Side-chain changes in a minibinder against Salmonella 2-dehydropantoate 2-reductase

The surface that the binder covered on its target, 2-dehydropantoate 2-reductase from Salmonella enterica, consisted of an exposed β-strand edge and a largely hydrophobic patch beside it, formed by a sheet and a helix. Every structure and outcome described here was computed, so even plausible effects on binding remain predictions.

The target sequence was: MKIAIAGAGAMGCRFGYMLLEAGHDVTLIDSWQEHVDAIRSKGLFVETETTQKYYPIPAMLADESQGEFELVILFTKAMQLDSMLQRIKPLLPAAKVVMILSNGLGNIETLEKYVDRQKIYAGVTLWSSELEGGWAYYGHRYRND

The binder started as: GIPFAIFKWRKVGGDDDDEEPKLADVDINDNSIENVEKLIKESKKSIDQQKKLIKKVDDKDVKEVLKVLKKMLENDLKDLEKRLKKLKEAQ

The binder's strand, from Ala5 to Lys11, paired with the target's strand through backbone hydrogen bonds to Ala122, Val124 and Leu126, while its Phe7 and Trp9 rested against the target's Phe15 and Leu101. The binder's second helix covered the target's Phe15, Met18 and Leu19, with salt bridges to Arg14 and Lys96 on either side. Each round altered the best design so far, called the template, and was judged against it.

Round 1 introduced L69K in the second helix, and the modelled interaction became much weaker. The leucine had packed against the target's Phe15 and Leu19, whereas the lysine reached only Phe15. The likely cost was placing a charged group among hydrophobic side chains, where it would give up water without finding a partner. The starting design remained the template.

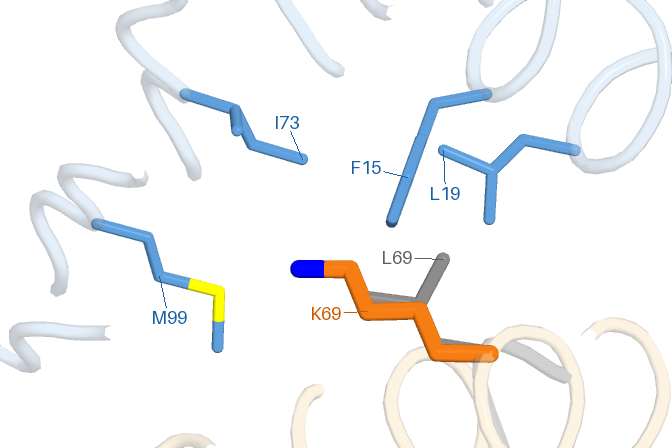
L69K near the target's Phe15 and Leu19, with the old side chain gray, the new one orange and target residues blue. Here and below, any dashes link polar atoms that lie close in one sampled model; the text counts only contacts that most of the models share.

Round 2 tried K11H at the end of the strand, which left the modelled interaction about the same. Like lysine, histidine hydrogen-bonded to the backbone of the target's Gln118 and lay against Tyr121, and it added some packing on Gln118. Either side chain apparently served, and the template kept lysine.

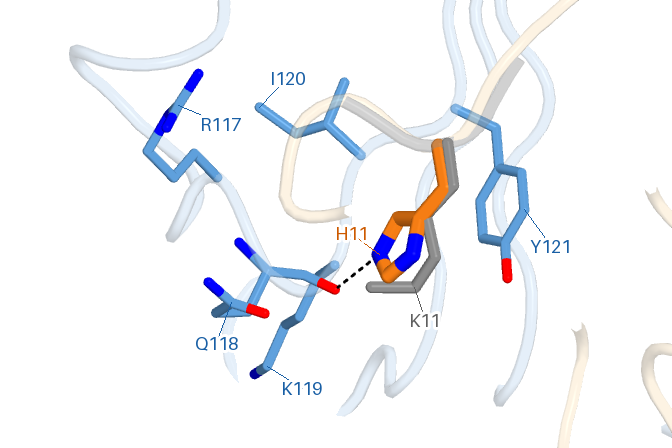
K11H beside the target's Gln118 and Tyr121.

In round 3, I28P in the long loop after the strand made the modelled interaction stronger. Proline covered the same target residues as isoleucine had: Leu126, Trp127 and Ser128. Nearby, the backbones of the binder's Ile2 and Phe4 gained hydrogen bonds to the target's Ser128. Proline restricts backbone motion, so it may have steadied this corner of the interface. This design became the template.

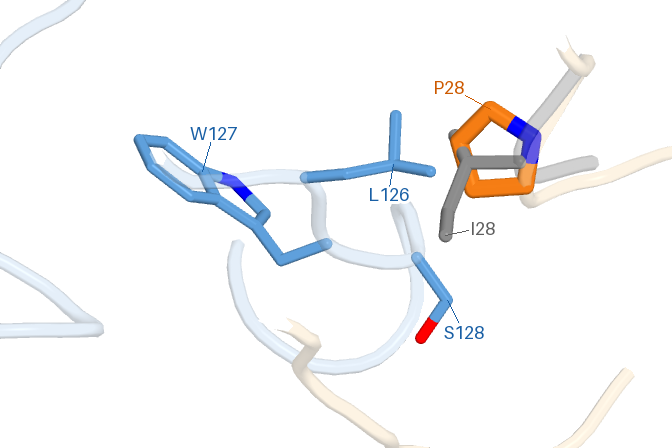
I28P against the target's Leu126, Trp127 and Ser128.

Round 4 combined I6N, G13Q and D61I, and the modelled interaction weakened sharply. In the strand, Asn6 lost the backbone hydrogen bonds that isoleucine had made with the target's Thr125 and Leu126. In the second helix, Ile61 traded a salt bridge with the target's Lys96 for wider hydrophobic packing, while loop position 13 still only grazed Arg117. Disrupted strand pairing was a plausible cause, though not an isolated one. The template stayed.

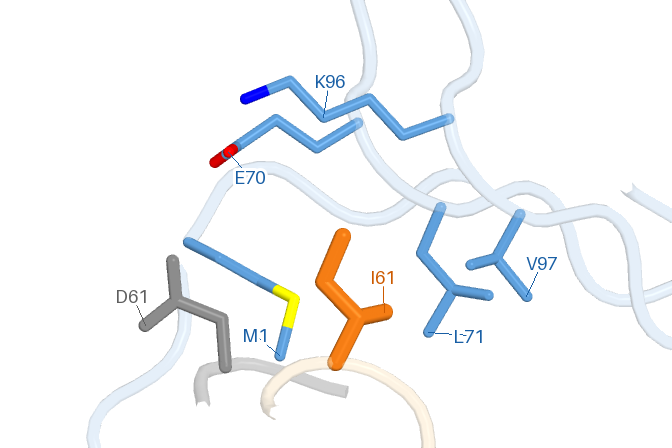
D61I among the target's Met1, Glu70, Leu71, Lys96 and Val97.

With I6L, P28N and V65W in round 5, the modelled interaction was far weaker. In the second helix, Val65 had fitted against the target's Leu19 and Leu71; tryptophan left Leu19 and reached Met1, Glu70 and Val97, perhaps for lack of room. Leu6 lost the bond to the target's Thr125, and Asn28 gave up proline's rigidity while bonding to the backbone of Trp127. Any of these could have contributed, and none was kept.

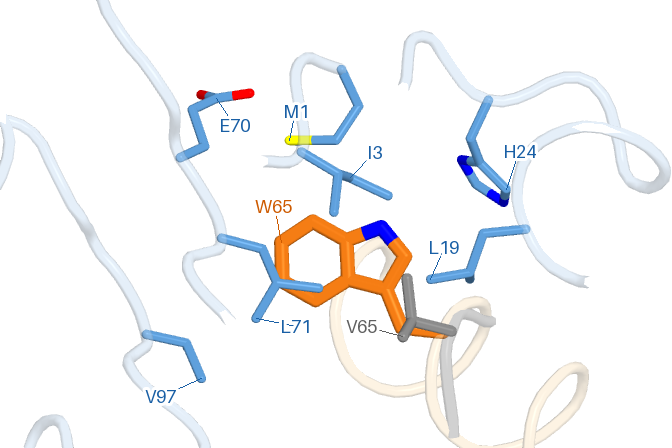
V65W near the target's Met1, Leu19, Glu70, Leu71 and Val97.

Round 6 brought V26A, V65L and M72Y, giving a weaker modelled interaction. In the second helix, Met72 had spanned the target's Arg14, Phe15 and Met18, but tyrosine kept only Met18 and hydrogen-bonded to Glu21. Leu65 added the target's Met99, yet the binder's Val68 and Leu69 both lost Leu19, suggesting that the bulkier residues shifted the helix. Loop position 26 hardly touched the target in either form. The set was dropped.

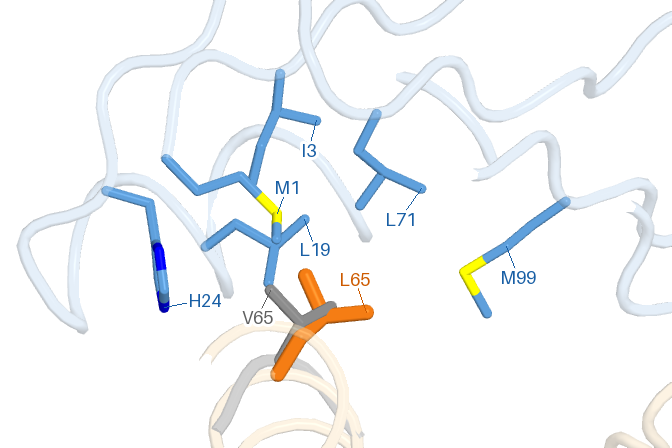
V65L near the target's Leu19, Leu71 and Met99.

After P3N, N31Q and E89A in round 7, the modelled interaction was essentially unchanged. Near the N-terminus, Pro3 had packed on the target's Glu130 and Leu131; asparagine formed hydrogen bonds with the backbones of Ser128 and Leu131. Gln31 in the long loop newly reached the target's Leu131, and helix position 89 stayed clear of the interface. Neighbouring hydrogen bonds were lost, perhaps cancelling the gains, and the template stood.

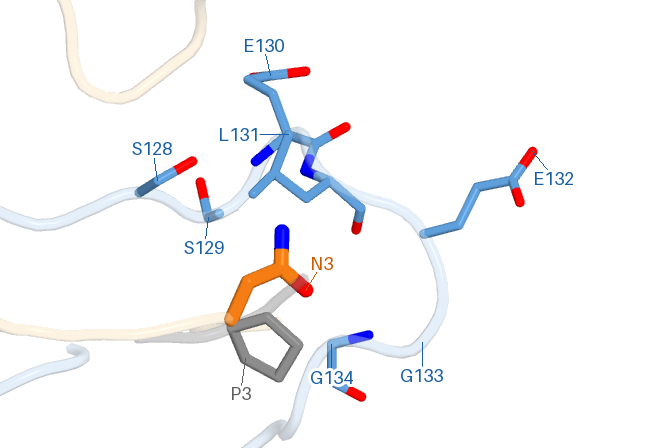
P3N beside the target's Ser128 to Gly134.

Round 8 placed R10H in the strand, with no appreciable effect on the modelled interaction. Histidine preserved arginine's backbone pairing with the target's Ala122 and added packing and another hydrogen bond there. The positive charge therefore seemed dispensable, but the extra contacts brought no evident benefit, and arginine stayed.

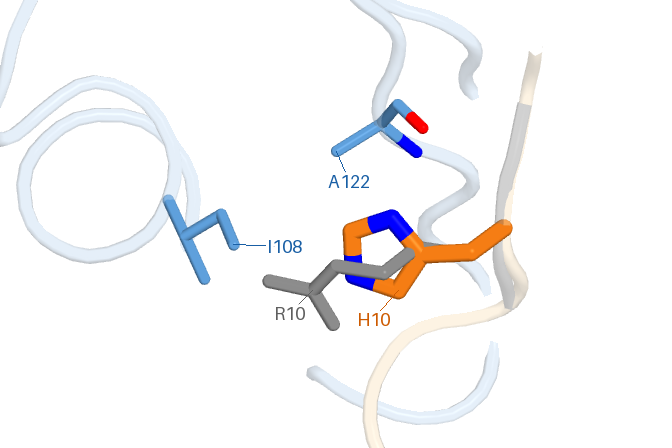
R10H near the target's Ile108 and Ala122.

Round 9 grouped V12Y, L66M and L69A, and the modelled interaction held level. Just beyond the strand, Tyr12 kept valine's contacts with the target's Ile108, Arg117 and Ile120 and added a hydrogen bond to Glu112. In the second helix, Met66 packed on the target's Met99 and Tyr121, which leucine had only brushed. Ala69 lost Leu19 just as lysine had, supporting charge as the problem in round 1, although the other changes might have compensated. None was carried forward.

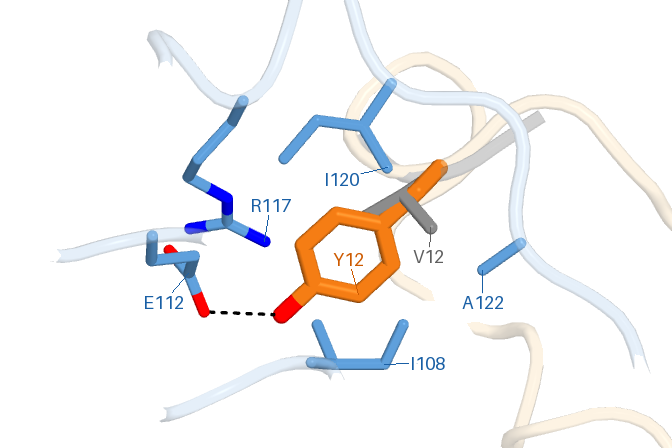
V12Y among the target's Ile108, Glu112, Arg117 and Ile120.

F4N, I6W and G13D, tested in round 10, weakened the modelled interaction. Just before the strand, Asn4 lost phenylalanine's packing on the target's Ser128 and a hydrogen bond to it. Trp6 kept the strand pairing and spread over the target's Val124 to Leu126, and Asp13 settled against Arg117 and Gln118. Loosening near the N-terminus may have outweighed these additions. The template was retained.

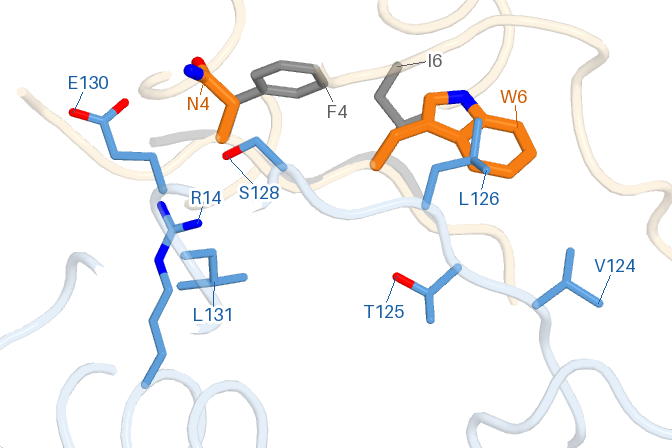
F4N and I6W along the target's Val124, Thr125, Leu126 and Ser128.

In round 11, I2D, F7W and L53Y together made little difference to the modelled interaction. In the strand, Trp7 kept phenylalanine's contacts with the target's Phe15 and Thr125 but exchanged Leu101 for Met11, so this site seemed to accept a larger ring. N-terminal Asp2 lost the bond to the target's Ser128 and approached the like-charged Glu49, while Tyr53 in the first helix left Tyr121. The contacts did not explain why these losses cost so little. The template stayed.

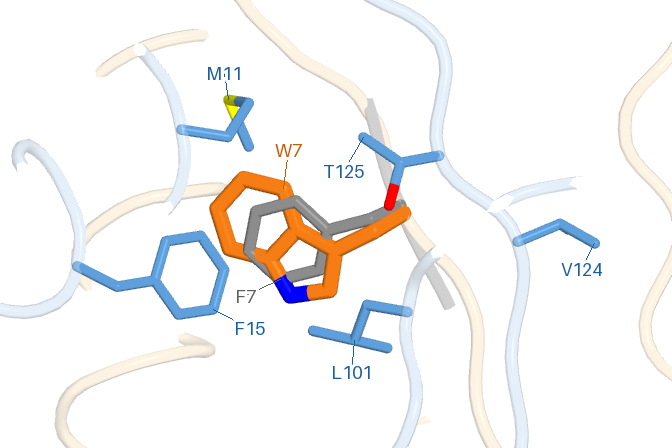
F7W near the target's Met11, Phe15, Leu101 and Thr125.

Round 12 made N29Q in the long loop, and the modelled interaction barely moved. The longer amide retained both hydrogen bonds to the target's Ser129 and added packing on Ser128 and Ser129. Both amides apparently suited this polar spot, and asparagine was kept.

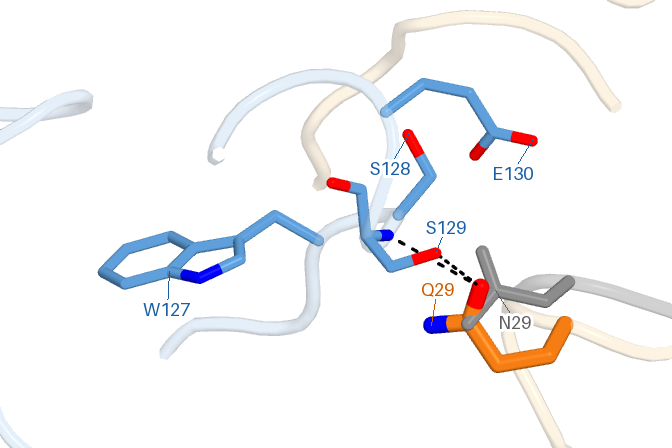
N29Q beside the target's Ser128 and Ser129.

Round 13 tested K8T in mid-strand, leaving the modelled interaction much as before. Threonine lost lysine's packing on the target's Val124 but maintained the backbone pairing with it, which was presumably the contact that mattered. The template kept lysine.

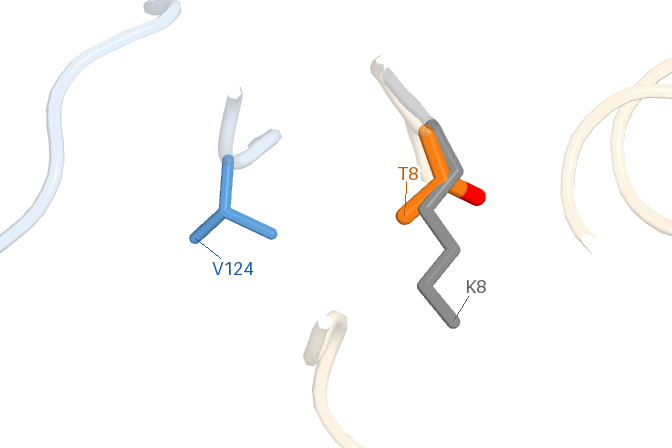
K8T next to the target's Val124.

When round 14 introduced V12K, L23Q and M72F, the modelled interaction grew weaker. Lys12 brought a positive charge close to the target's Arg117 and lost valine's packing and backbone bond with Ile120. In the long loop, Gln23 gave up leucine's cover of the target's Val124 to Leu126. Phe72 kept methionine's partners and added Met11. Repulsion and lost hydrophobic packing were both plausible causes, and the set was discarded.

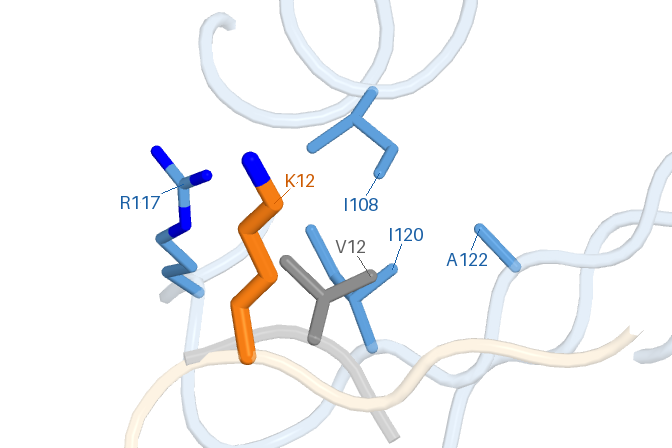
V12K near the target's Ile108, Arg117 and Ile120.

Round 15 tried K11R, L53M and L66F, and the modelled interaction stayed roughly level. Arg11 and Met53 reproduced the earlier contacts around the target's Tyr121, and Phe66 packed more fully than leucine on Met99 and Tyr121. Meanwhile the binder's Val57 lost Tyr121 and its Asp61 lost the salt bridge with Lys96, possibly offsetting that gain. The template was unchanged.

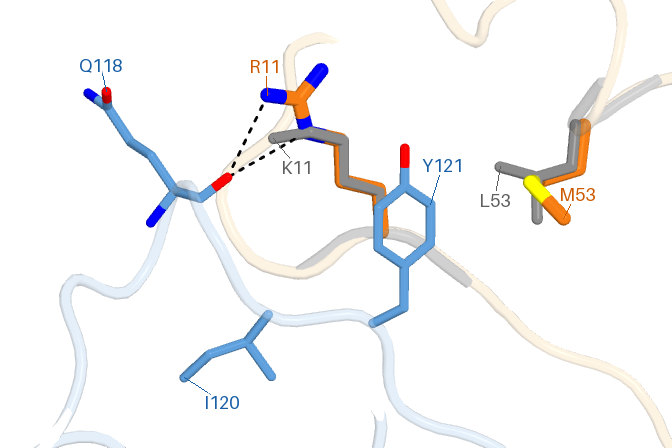
K11R and L53M around the target's Gln118 and Tyr121.

In round 16, I6H alone produced a weaker modelled interaction. Histidine retained both backbone hydrogen bonds to the target's Thr125 and Leu126, so its own contacts did not explain the decline. Isoleucine is hydrophobic and β-branched and strongly favors strands, which may have helped hold this segment in shape. That would also fit the earlier rounds with asparagine, leucine and tryptophan here. Isoleucine stayed.

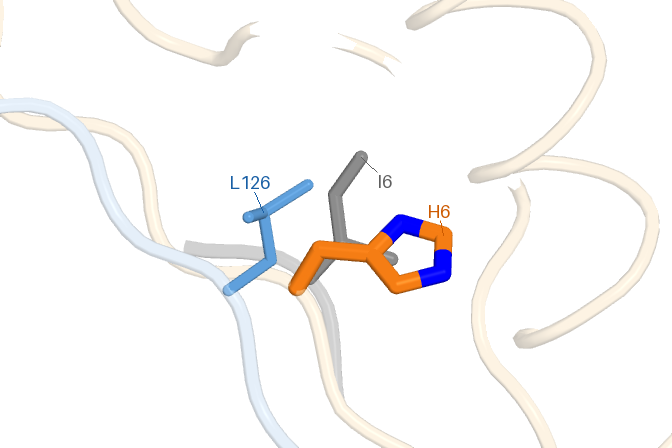
I6H beside the target's Leu126.

Round 17 combined R10W, K11H and L69M, and the modelled interaction strengthened. Trp10 kept the backbone pairing with the target's Ala122 and, unlike arginine, packed on Ile108, Ala122 and Gly123. Met69 kept the target's Phe15 and exchanged Leu19 for Met99, while His11 preserved lysine's contacts. Since K11H alone had been neutral earlier, the new hydrophobic packing was the likelier source, though neither other change was tested alone. All three entered the template.

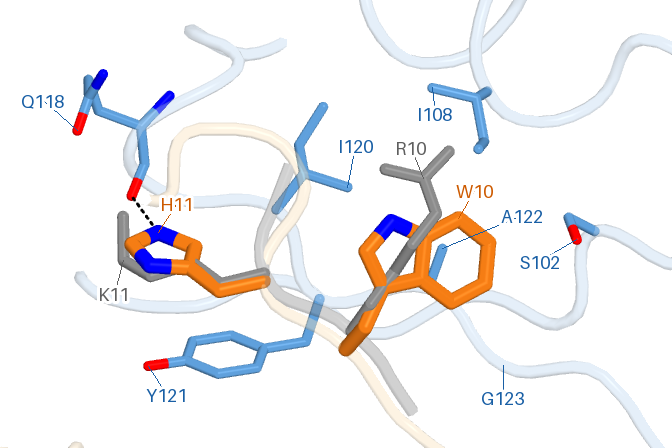
R10W and K11H near the target's Ile108, Gln118, Tyr121, Ala122 and Gly123.

With I2V, K41E and S46A in round 18, the modelled interaction remained about the same. Val2 made the same bond to the target's Ser128 as isoleucine, through its backbone, and positions 41 and 46 in the first helix had no stable contact with the target before or after. The template was left alone.

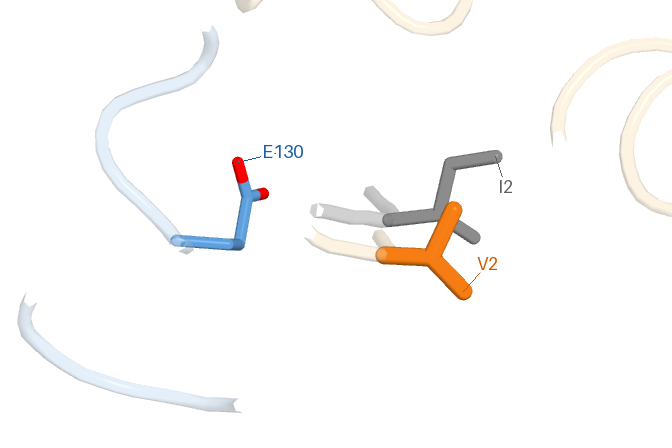
I2V near the target's Glu130.

Round 19 tried I6L, G13S and L23H, which made the modelled interaction weaker. In the current template, Gly13 formed backbone hydrogen bonds with the target's Arg117 and Gln118; serine lost them, perhaps because they needed glycine's flexibility. Leu6 and His23 kept their predecessors' contacts along the target's Val124 to Leu126, although one removed β-branching and the other added polarity. The causes could not be separated, and the changes were not kept.

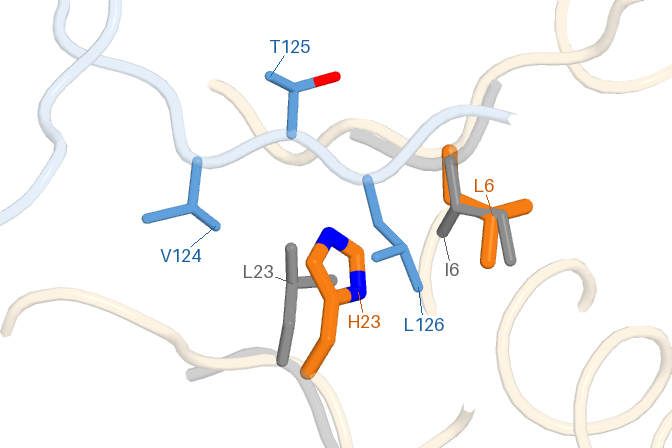
I6L and L23H along the target's Val124, Thr125 and Leu126.

The best design overall was the template from round 17, carrying R10W, K11H, I28P and L69M. Its predicted interface was confident, and its modelled interaction was stronger than at the start.

Its sequence was: GIPFAIFKWWHVGGDDDDEEPKLADVDPNDNSIENVEKLIKESKKSIDQQKKLIKKVDDKDVKEVLKVMKKMLENDLKDLEKRLKKLKEAQ

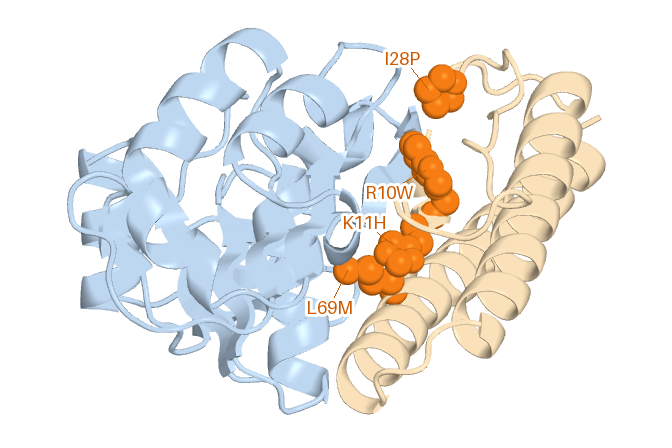
The final complex, with the target pale blue, the binder pale orange and side chains differing from the start as orange spheres.

The predictions favored a binder that paired its backbone with the target's edge from Ile120 to Ser128. Along that strand they favored isoleucine at binder position 6 and aromatic residues at 7 and 9 over the target's Phe15, with tryptophan at 10 toward Ile108 as a likely asset. Positions 8 and 11 tolerated other polar side chains. In the loops, the favored residues were phenylalanine at 4, valine or tyrosine at 12, glycine at 13, leucine at 23, proline at 28 and an amide at 29. On the helix they were valine at 65 and methionine at 69 and 72, flanked by aspartates facing the target's Lys96 and Arg14.

The clearest things to avoid, according to the predictions, were lysine at 69 and replacing Ile6. Evidence from combined changes only also argued against a positive charge at 12, polar residues at 4 or 23, a side chain at 13, extra bulk at 65 and aromatic rings at 72.